The starting design is a nanobody that sits against a helix and a neighbouring strand of a Streptococcus ribosomal RNA small subunit methyltransferase.

Target: MVDYGSQVLLNSLEFNQGETLLDLGCGYGPLGISLAKVQGIKPTMVDINNRAIDLAKQNANKNGVDADIYQSNIYEKVTGTFDHVISNPPIRAGKQVVHAIISESINYLNVGGDLTIVIQKNKVPQVQKRKWKKFSEMLRF

Starting nanobody: QVQLQESGGGLVQAGGSLRLSCAASGNPYDLIIMGWYRQAPGKEREFVAAIFSNGSTLYADSVKGRFTISRDNAKNTVYLQMNSLKPEDTAVYYCASLARAYWGQGTQVTVSS

Here is the predicted structure of the unmutated complex.
Amino acid sequence: MVDYGSQVLLNSLEFNQGETLLDLGCGYGPLGISLAKVQGIKPTMVDINNRAIDLAKQNANKNGVDADIYQSNIYEKVTGTFDHVISNPPIRAGKQVVHAIISESINYLNVGGDLTIVIQKNKVPQVQKRKWKKFSEMLRF
Amino acid sequence: QVQLQESGGGLVQAGGSLRLSCAASGNPYDLIIMGWYRQAPGKEREFVAAIFSNGSTLYADSVKGRFTISRDNAKNTVYLQMNSLKPEDTAVYYCASLARAYWGQGTQVTVSS
């Protein structure tokens, strides 16, 4: 099951076919894998936790998704730029992590690319990017 | 599409003050997060400050207490008030939209000793 923050992002996001995506803090892959399957985007998916990355690779394989999945501390090992950067950081990530996600994101976006992040109110103001569109695809995890 | 126009840069003595302005246009959702970045010669571009449409702010440690970011949502304008300026603040300052990535053309700030 996709958690609530990931479901909100999935319902709010619209991508063109073939656009590039960075799923920052991807966990076991609910965002990146879902978007690849539903909208045909090619995700790059990163997380600091190696066990999460192992699960994300397994889940991408189970769902027939082609993705670049690897360990990175936020943007540390990320190269290149993307049409979209998305993130649903856990509440325990802390203000410094959320600050870095926001302040550094523009260095990893193509001109006209967008940042979409779900943030709990008690740490940083919520950011909503786009008009909402619902997605009804089910994924196996 | 977002369009950004900076103004207010110039030459100022150390310890002085300067106020930068960024006139912005675009879809309101694209302007939710606005910021300032700077680039000194031979250095990488660095974050200075950001402001959300609800007024919340973020600052780089190097400018906290000296710089203040603000916005006037009615005018779609973002400001950077820079006080207690140091020669190390010398850079080209860029306005940026962060929710949809666009950069302004930059305005030079030079702080003389």

Numbering is sequential along each chain. The binder's I33, F52, L58, L98 and framework residues Y37, F47 and W103 cover the target helix from H99 to I106, while its CDR3 hydrogen-bonds to the backbone of target strand G112–L115. All structures and binding changes here are computed, not measured.

## Mutant 1

Binder S97 grazes target I106, and L98 rests on target I102. Which direction does binding move with S97N/L98K?

Result: Sharply downward, in the prediction. No reliable pose emerges. Lysine may suit the nonpolar I102 poorly, though either replacement could be responsible.

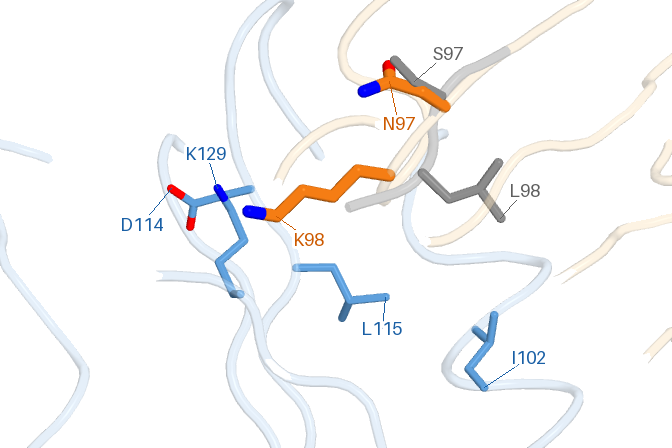
S97N/L98K on the earlier pose near target I102, D114 and L115, with old side chains gray, new ones orange and target residues blue. Here and below, any dashes link polar atoms that lie close in one sampled model; some don't hold up in repeat predictions, and the text doesn't count them.

## Mutant 2

Binder A101 touches target I106 and L109 and bonds backbone to backbone with G112 and G113; Y102 lies against target V111 and G112. Would I regret ordering A101P/Y102N?

Result: Probably; predicted binding gets much worse. The model cannot place the binder confidently. Proline lacks a backbone NH and asparagine offers less packing surface, so both are suspects.

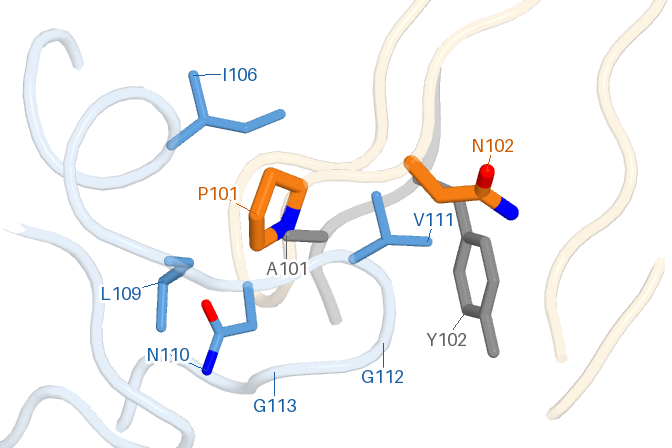
A101P/Y102N on the earlier pose, near target I106 and L109–G113.

## Mutant 3

Suppose Y102G alone removed the ring covering target V111 and G112. Would this become a poorer binder?

Result: Yes, a far poorer one is predicted, with no dependable pose. Lost packing and a floppier CDR3 are plausible causes.

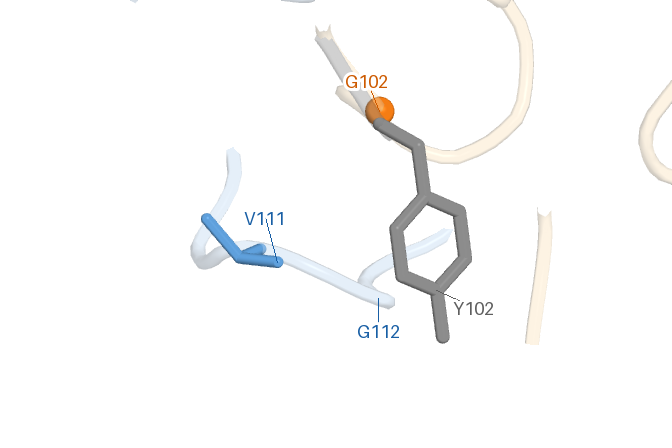
Y102G on the earlier pose, beside target V111 and G112.

## Mutant 4

Binder S97 only brushes target I106. Does S97K improve binding, or is it a liability?

Result: It's a large predicted liability. The pose becomes uncertain. So faint a contact explains little; perhaps the base of CDR3 lacks room for lysine.

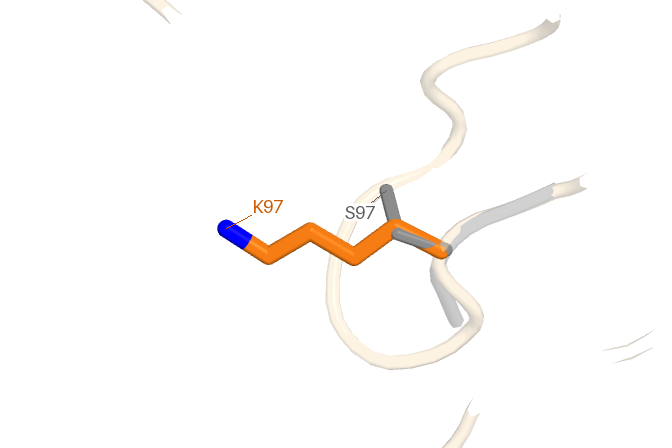
S97K on the earlier pose, with no target residue close enough to draw.

## Mutant 5

In CDR2, binder S56 leans on target P125. Which way does binding move with S56E?

Result: Upward, by prediction, and this becomes the current lead. The pose shifts and E56 has no lasting target contact, so the gain may come from the new seating.

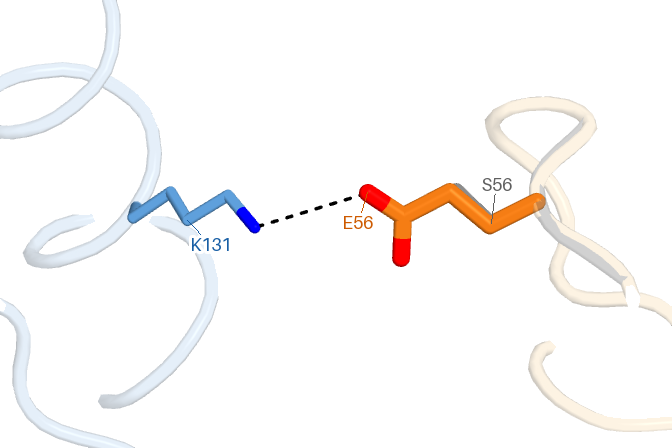
S56E near target K131, with the old binder laid onto the new pose.

## Mutant 6

Binder A99 pairs its backbone with target L115. Would I regret ordering A99W?

Result: Probably; modelled binding gets much worse. No convincing pose is found, perhaps because tryptophan is too bulky beside the strand.

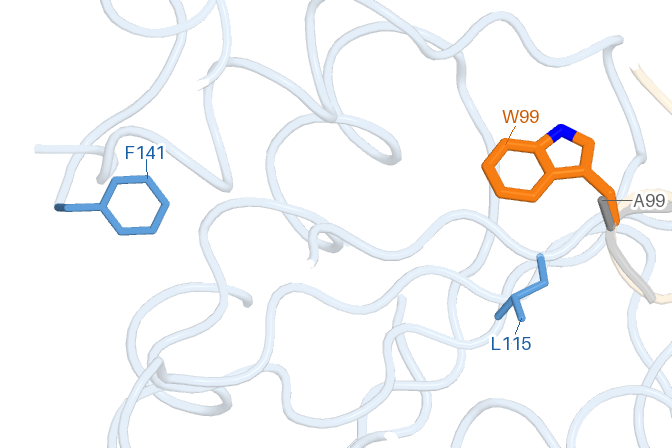
A99W near target L115 and F141.

## Mutant 7

Binder F52 and L98 both touch target I102, and A99 bonds to target L115. Would F52W/L98I/A99M make a poorer binder?

Result: No, it is predicted to be about as good, and the lead stands. The old contacts persist, while W52 adds target W132 and F135, and M99 adds target L139. More contact need not mean a better design.

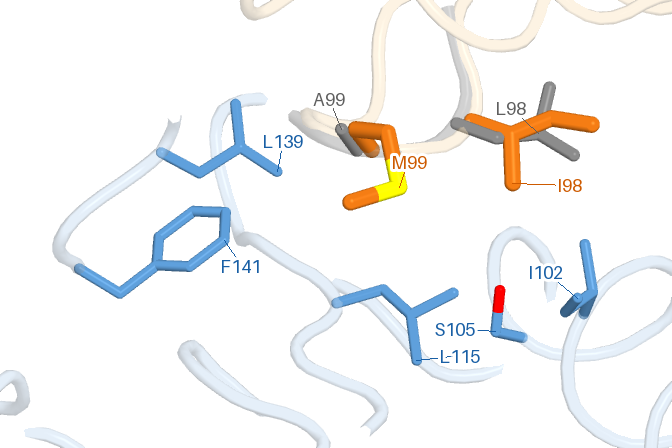
L98I/A99M near target I102, L115 and L139.

## Mutant 8

Binder L58 touches target H99, and A99 pairs with target L115. In the current lead, R100 bonds to target G112 and forms a salt bridge with D114. Is L58P/A99V/R100P an improvement or a liability?

Result: A large liability, as computed. No trustworthy pose remains. The prolines may distort the backbone, and R100P removes the charge facing D114, but the effects cannot be separated.

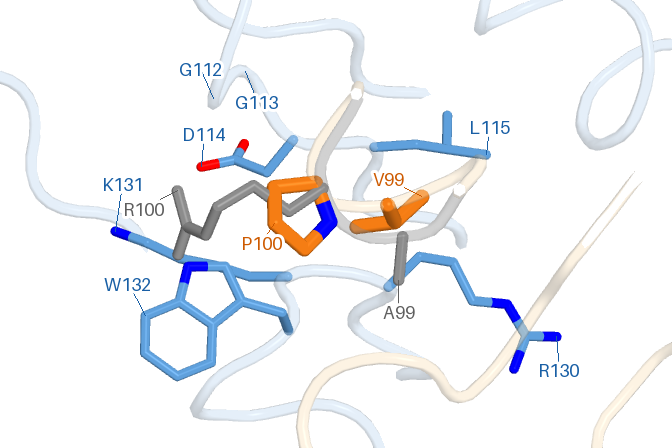
A99V/R100P near target G112–L115 and R130.

## Mutant 9

Binder N54 has no lasting target contact in the current lead. Where does binding go with N54S?

Result: Nowhere; the prediction stays flat, and we keep the lead. Serine makes no stable contact either, which probably explains the indifference.

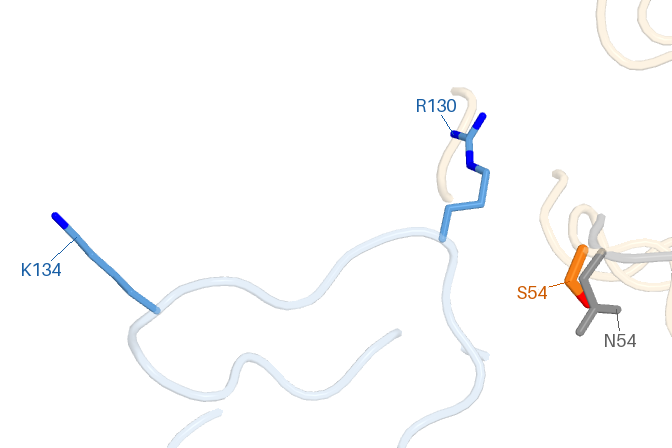
N54S near target R130 and K134.

## Mutant 10

Binder I32, in CDR1, has no stable target partner, while A99 holds target L115 through its backbone. Would I regret ordering I32R/A99L?

Result: No, predicted binding improves, and both replacements enter the current lead. R32 grazes target M138 and L99 keeps the backbone bond. These contacts hardly explain the gain, and neither replacement can claim it alone.

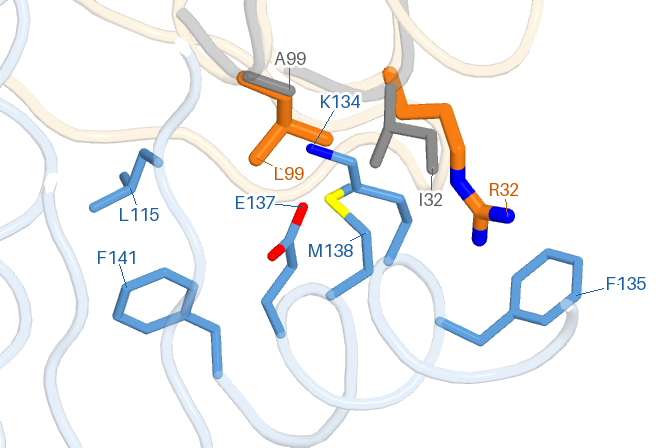
I32R/A99L near target L115, F135 and M138.

## Mutant 11

Binder Y29 has no regular target contact, R32 brushes target M138, and Y102 covers target V111 and G112. Would Y29E/R32S/Y102I make a poorer binder?

Result: Yes, far poorer in the model, with no settled pose. Losing the tyrosine at 102 is a likely contributor, given Y102G, though the CDR1 replacements may matter too.

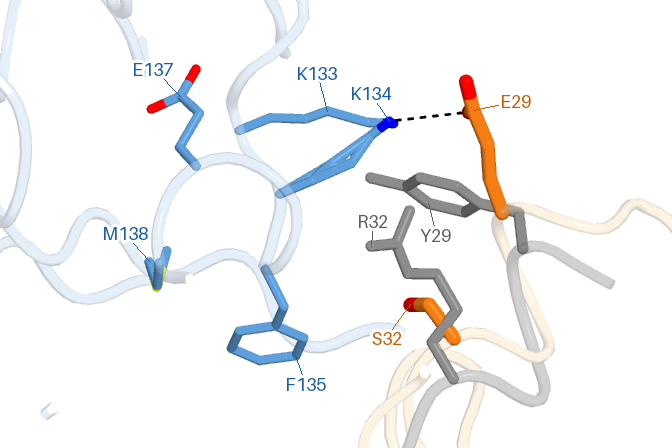
Y29E/R32S near target K134, F135 and M138.

## Mutant 12

Binder R32 skims target M138, L58 meets target H99, and A101 nestles against target I106 and L109 while bonding to the strand. Does R32Y/L58H/A101N help or hurt?

Result: It hurts predicted binding badly, and the binder cannot be placed reliably. Asparagine may be too large and polar for alanine's niche, but it is not tested alone.

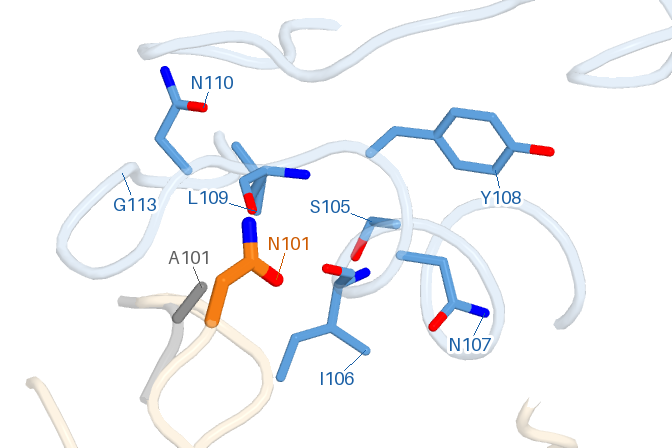
A101N on the earlier pose, near target I106, L109 and G113.

## Mutant 13

Binder R32 makes only glancing contact with target M138. Which direction does binding move with R32F?

Result: Nowhere; computed binding stays level, so the lead keeps arginine. F32 settles against target F135, suggesting that a positive charge is not essential here.

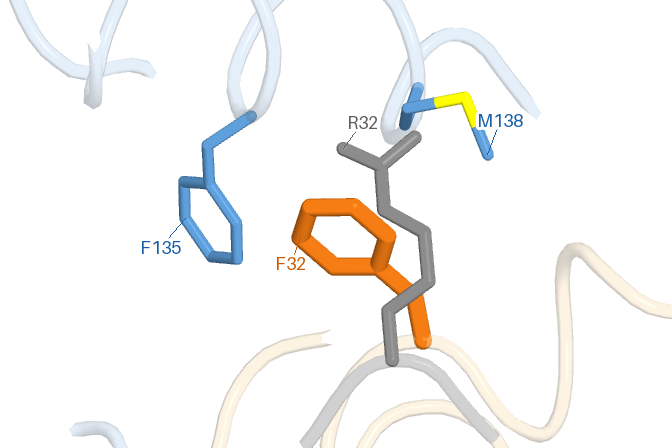
R32F beside target F135 and M138.

## Mutant 14

Binder Y29 lacks a stable target contact, and L99 pairs with target L115. Would I regret ordering Y29F/L99M?

Result: Probably; predicted binding gets much worse. Yet M99 keeps the backbone bond and F29 still has no partner, so the contacts leave this drop unexplained.

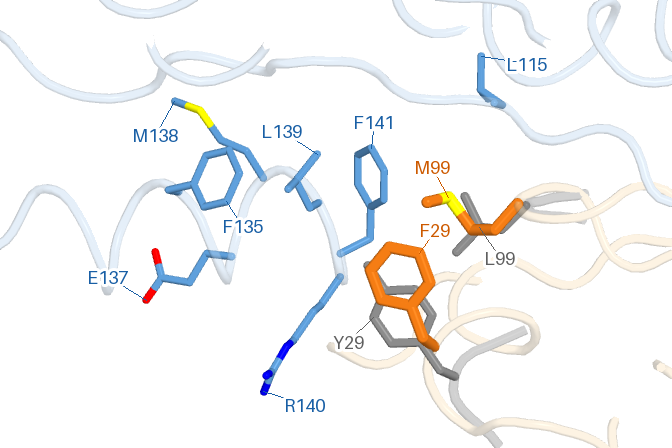
Y29F/L99M near target L115, F135 and L139.

## Mutant 15

In CDR2, binder S53 and T57 have no lasting target contacts, while L58 rests on target H99. Suppose S53D/T57A/L58Y were present: would this become a poorer binder?

Result: No, a better one is predicted, and it becomes the current lead. The pose shifts. Y58 packs against target H99 and S103 and hydrogen-bonds to their backbones, and binder L98 gains target I106. With D53 and A57 making no stable contact, tyrosine's ring and hydroxyl are the likeliest explanation, though unproven.

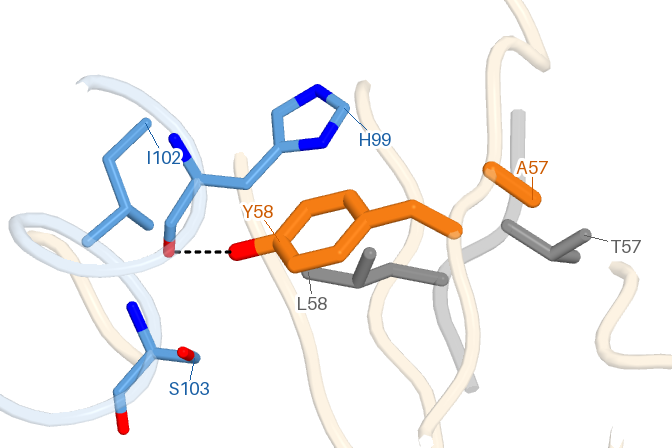
T57A/L58Y near target H99, I102 and S103.

## Mutant 16

Binder L99 bonds to target L115 through its backbone. Is L99V an improvement or a liability?

Result: Neither; it's predicted to be neutral, and leucine stays. The bond survives, which may be what matters most, although binder L98 loses contact with target I102.

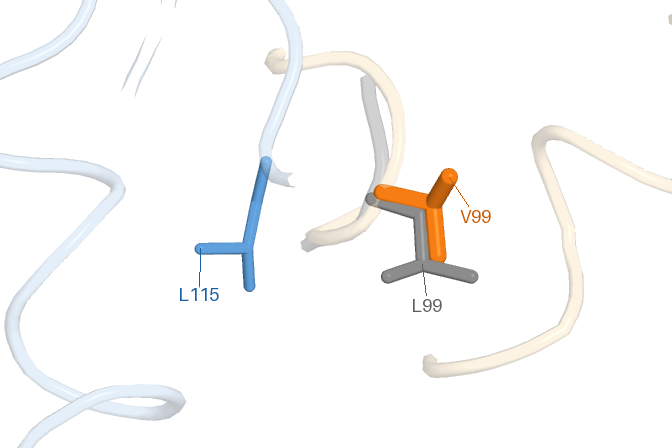
L99V beside target L115.

## Mutant 17

Binder R32 and D53 have no stable target contacts in the current lead, and L99 pairs with target L115. Which way does binding move with R32Y/D53N/L99P?

Result: Downward, in the prediction, so the lead stands. Y32 and N53 find no partners, while P99 keeps the bond and packs against L115. Binder Y37 and A96 gain packing on the helix, but Y58 loses its bond to target S103 and A101 slips off target I106. Those losses may outweigh the gains.

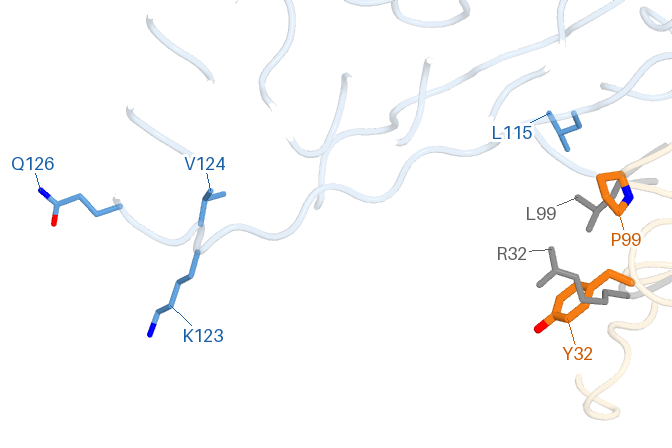
R32Y/L99P near target L115, K123 and V124.

## What this target wants

The best design is mutant 15, carrying I32R/S53D/S56E/T57A/L58Y/A99L. It is predicted to bind far better than the start, with a confidently modelled interface.

Final nanobody: QVQLQESGGGLVQAGGSLRLSCAASGNPYDLRIMGWYRQAPGKEREFVAAIFDNGEAYYADSVKGRFTISRDNAKNTVYLQMNSLKPEDTAVYYCASLLRAYWGQGTQVTVSS

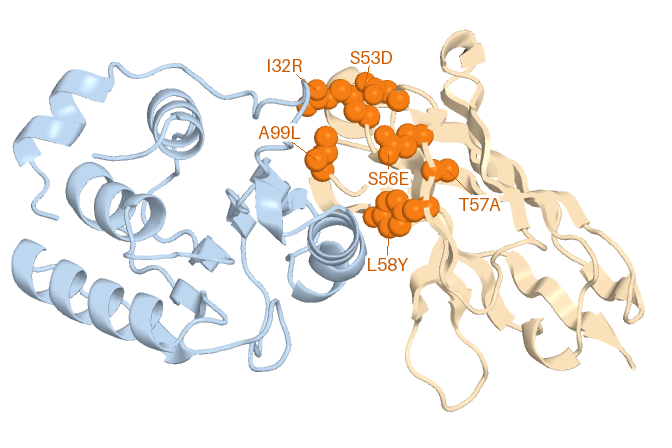
The final complex, with the target pale blue, the binder pale orange and side chains that differ from the start as orange spheres.

The predictions favor nonpolar and aromatic cover for the target helix: binder I33, F52 and L98 on I102, F47 on S103, and Y37, L98 and W103 on I106. Tyrosines at binder 37 and 58 add hydrogen bonds to the helix backbone.

Along the target strand, they favor a CDR3 that keeps its backbone pairing, with leucine or valine at 99, arginine at 100 facing target D114, a small alanine at 101, and tyrosine at 102 over target V111 and G112. Binder positions 32 and 54 appear more tolerant.

They disfavor lysine at 97, tryptophan at 99 and glycine at 102, each costly alone. Prolines at 58 or 99–101, lysine at 98 and replacements of Y29 also warrant caution, though they appear only in combinations.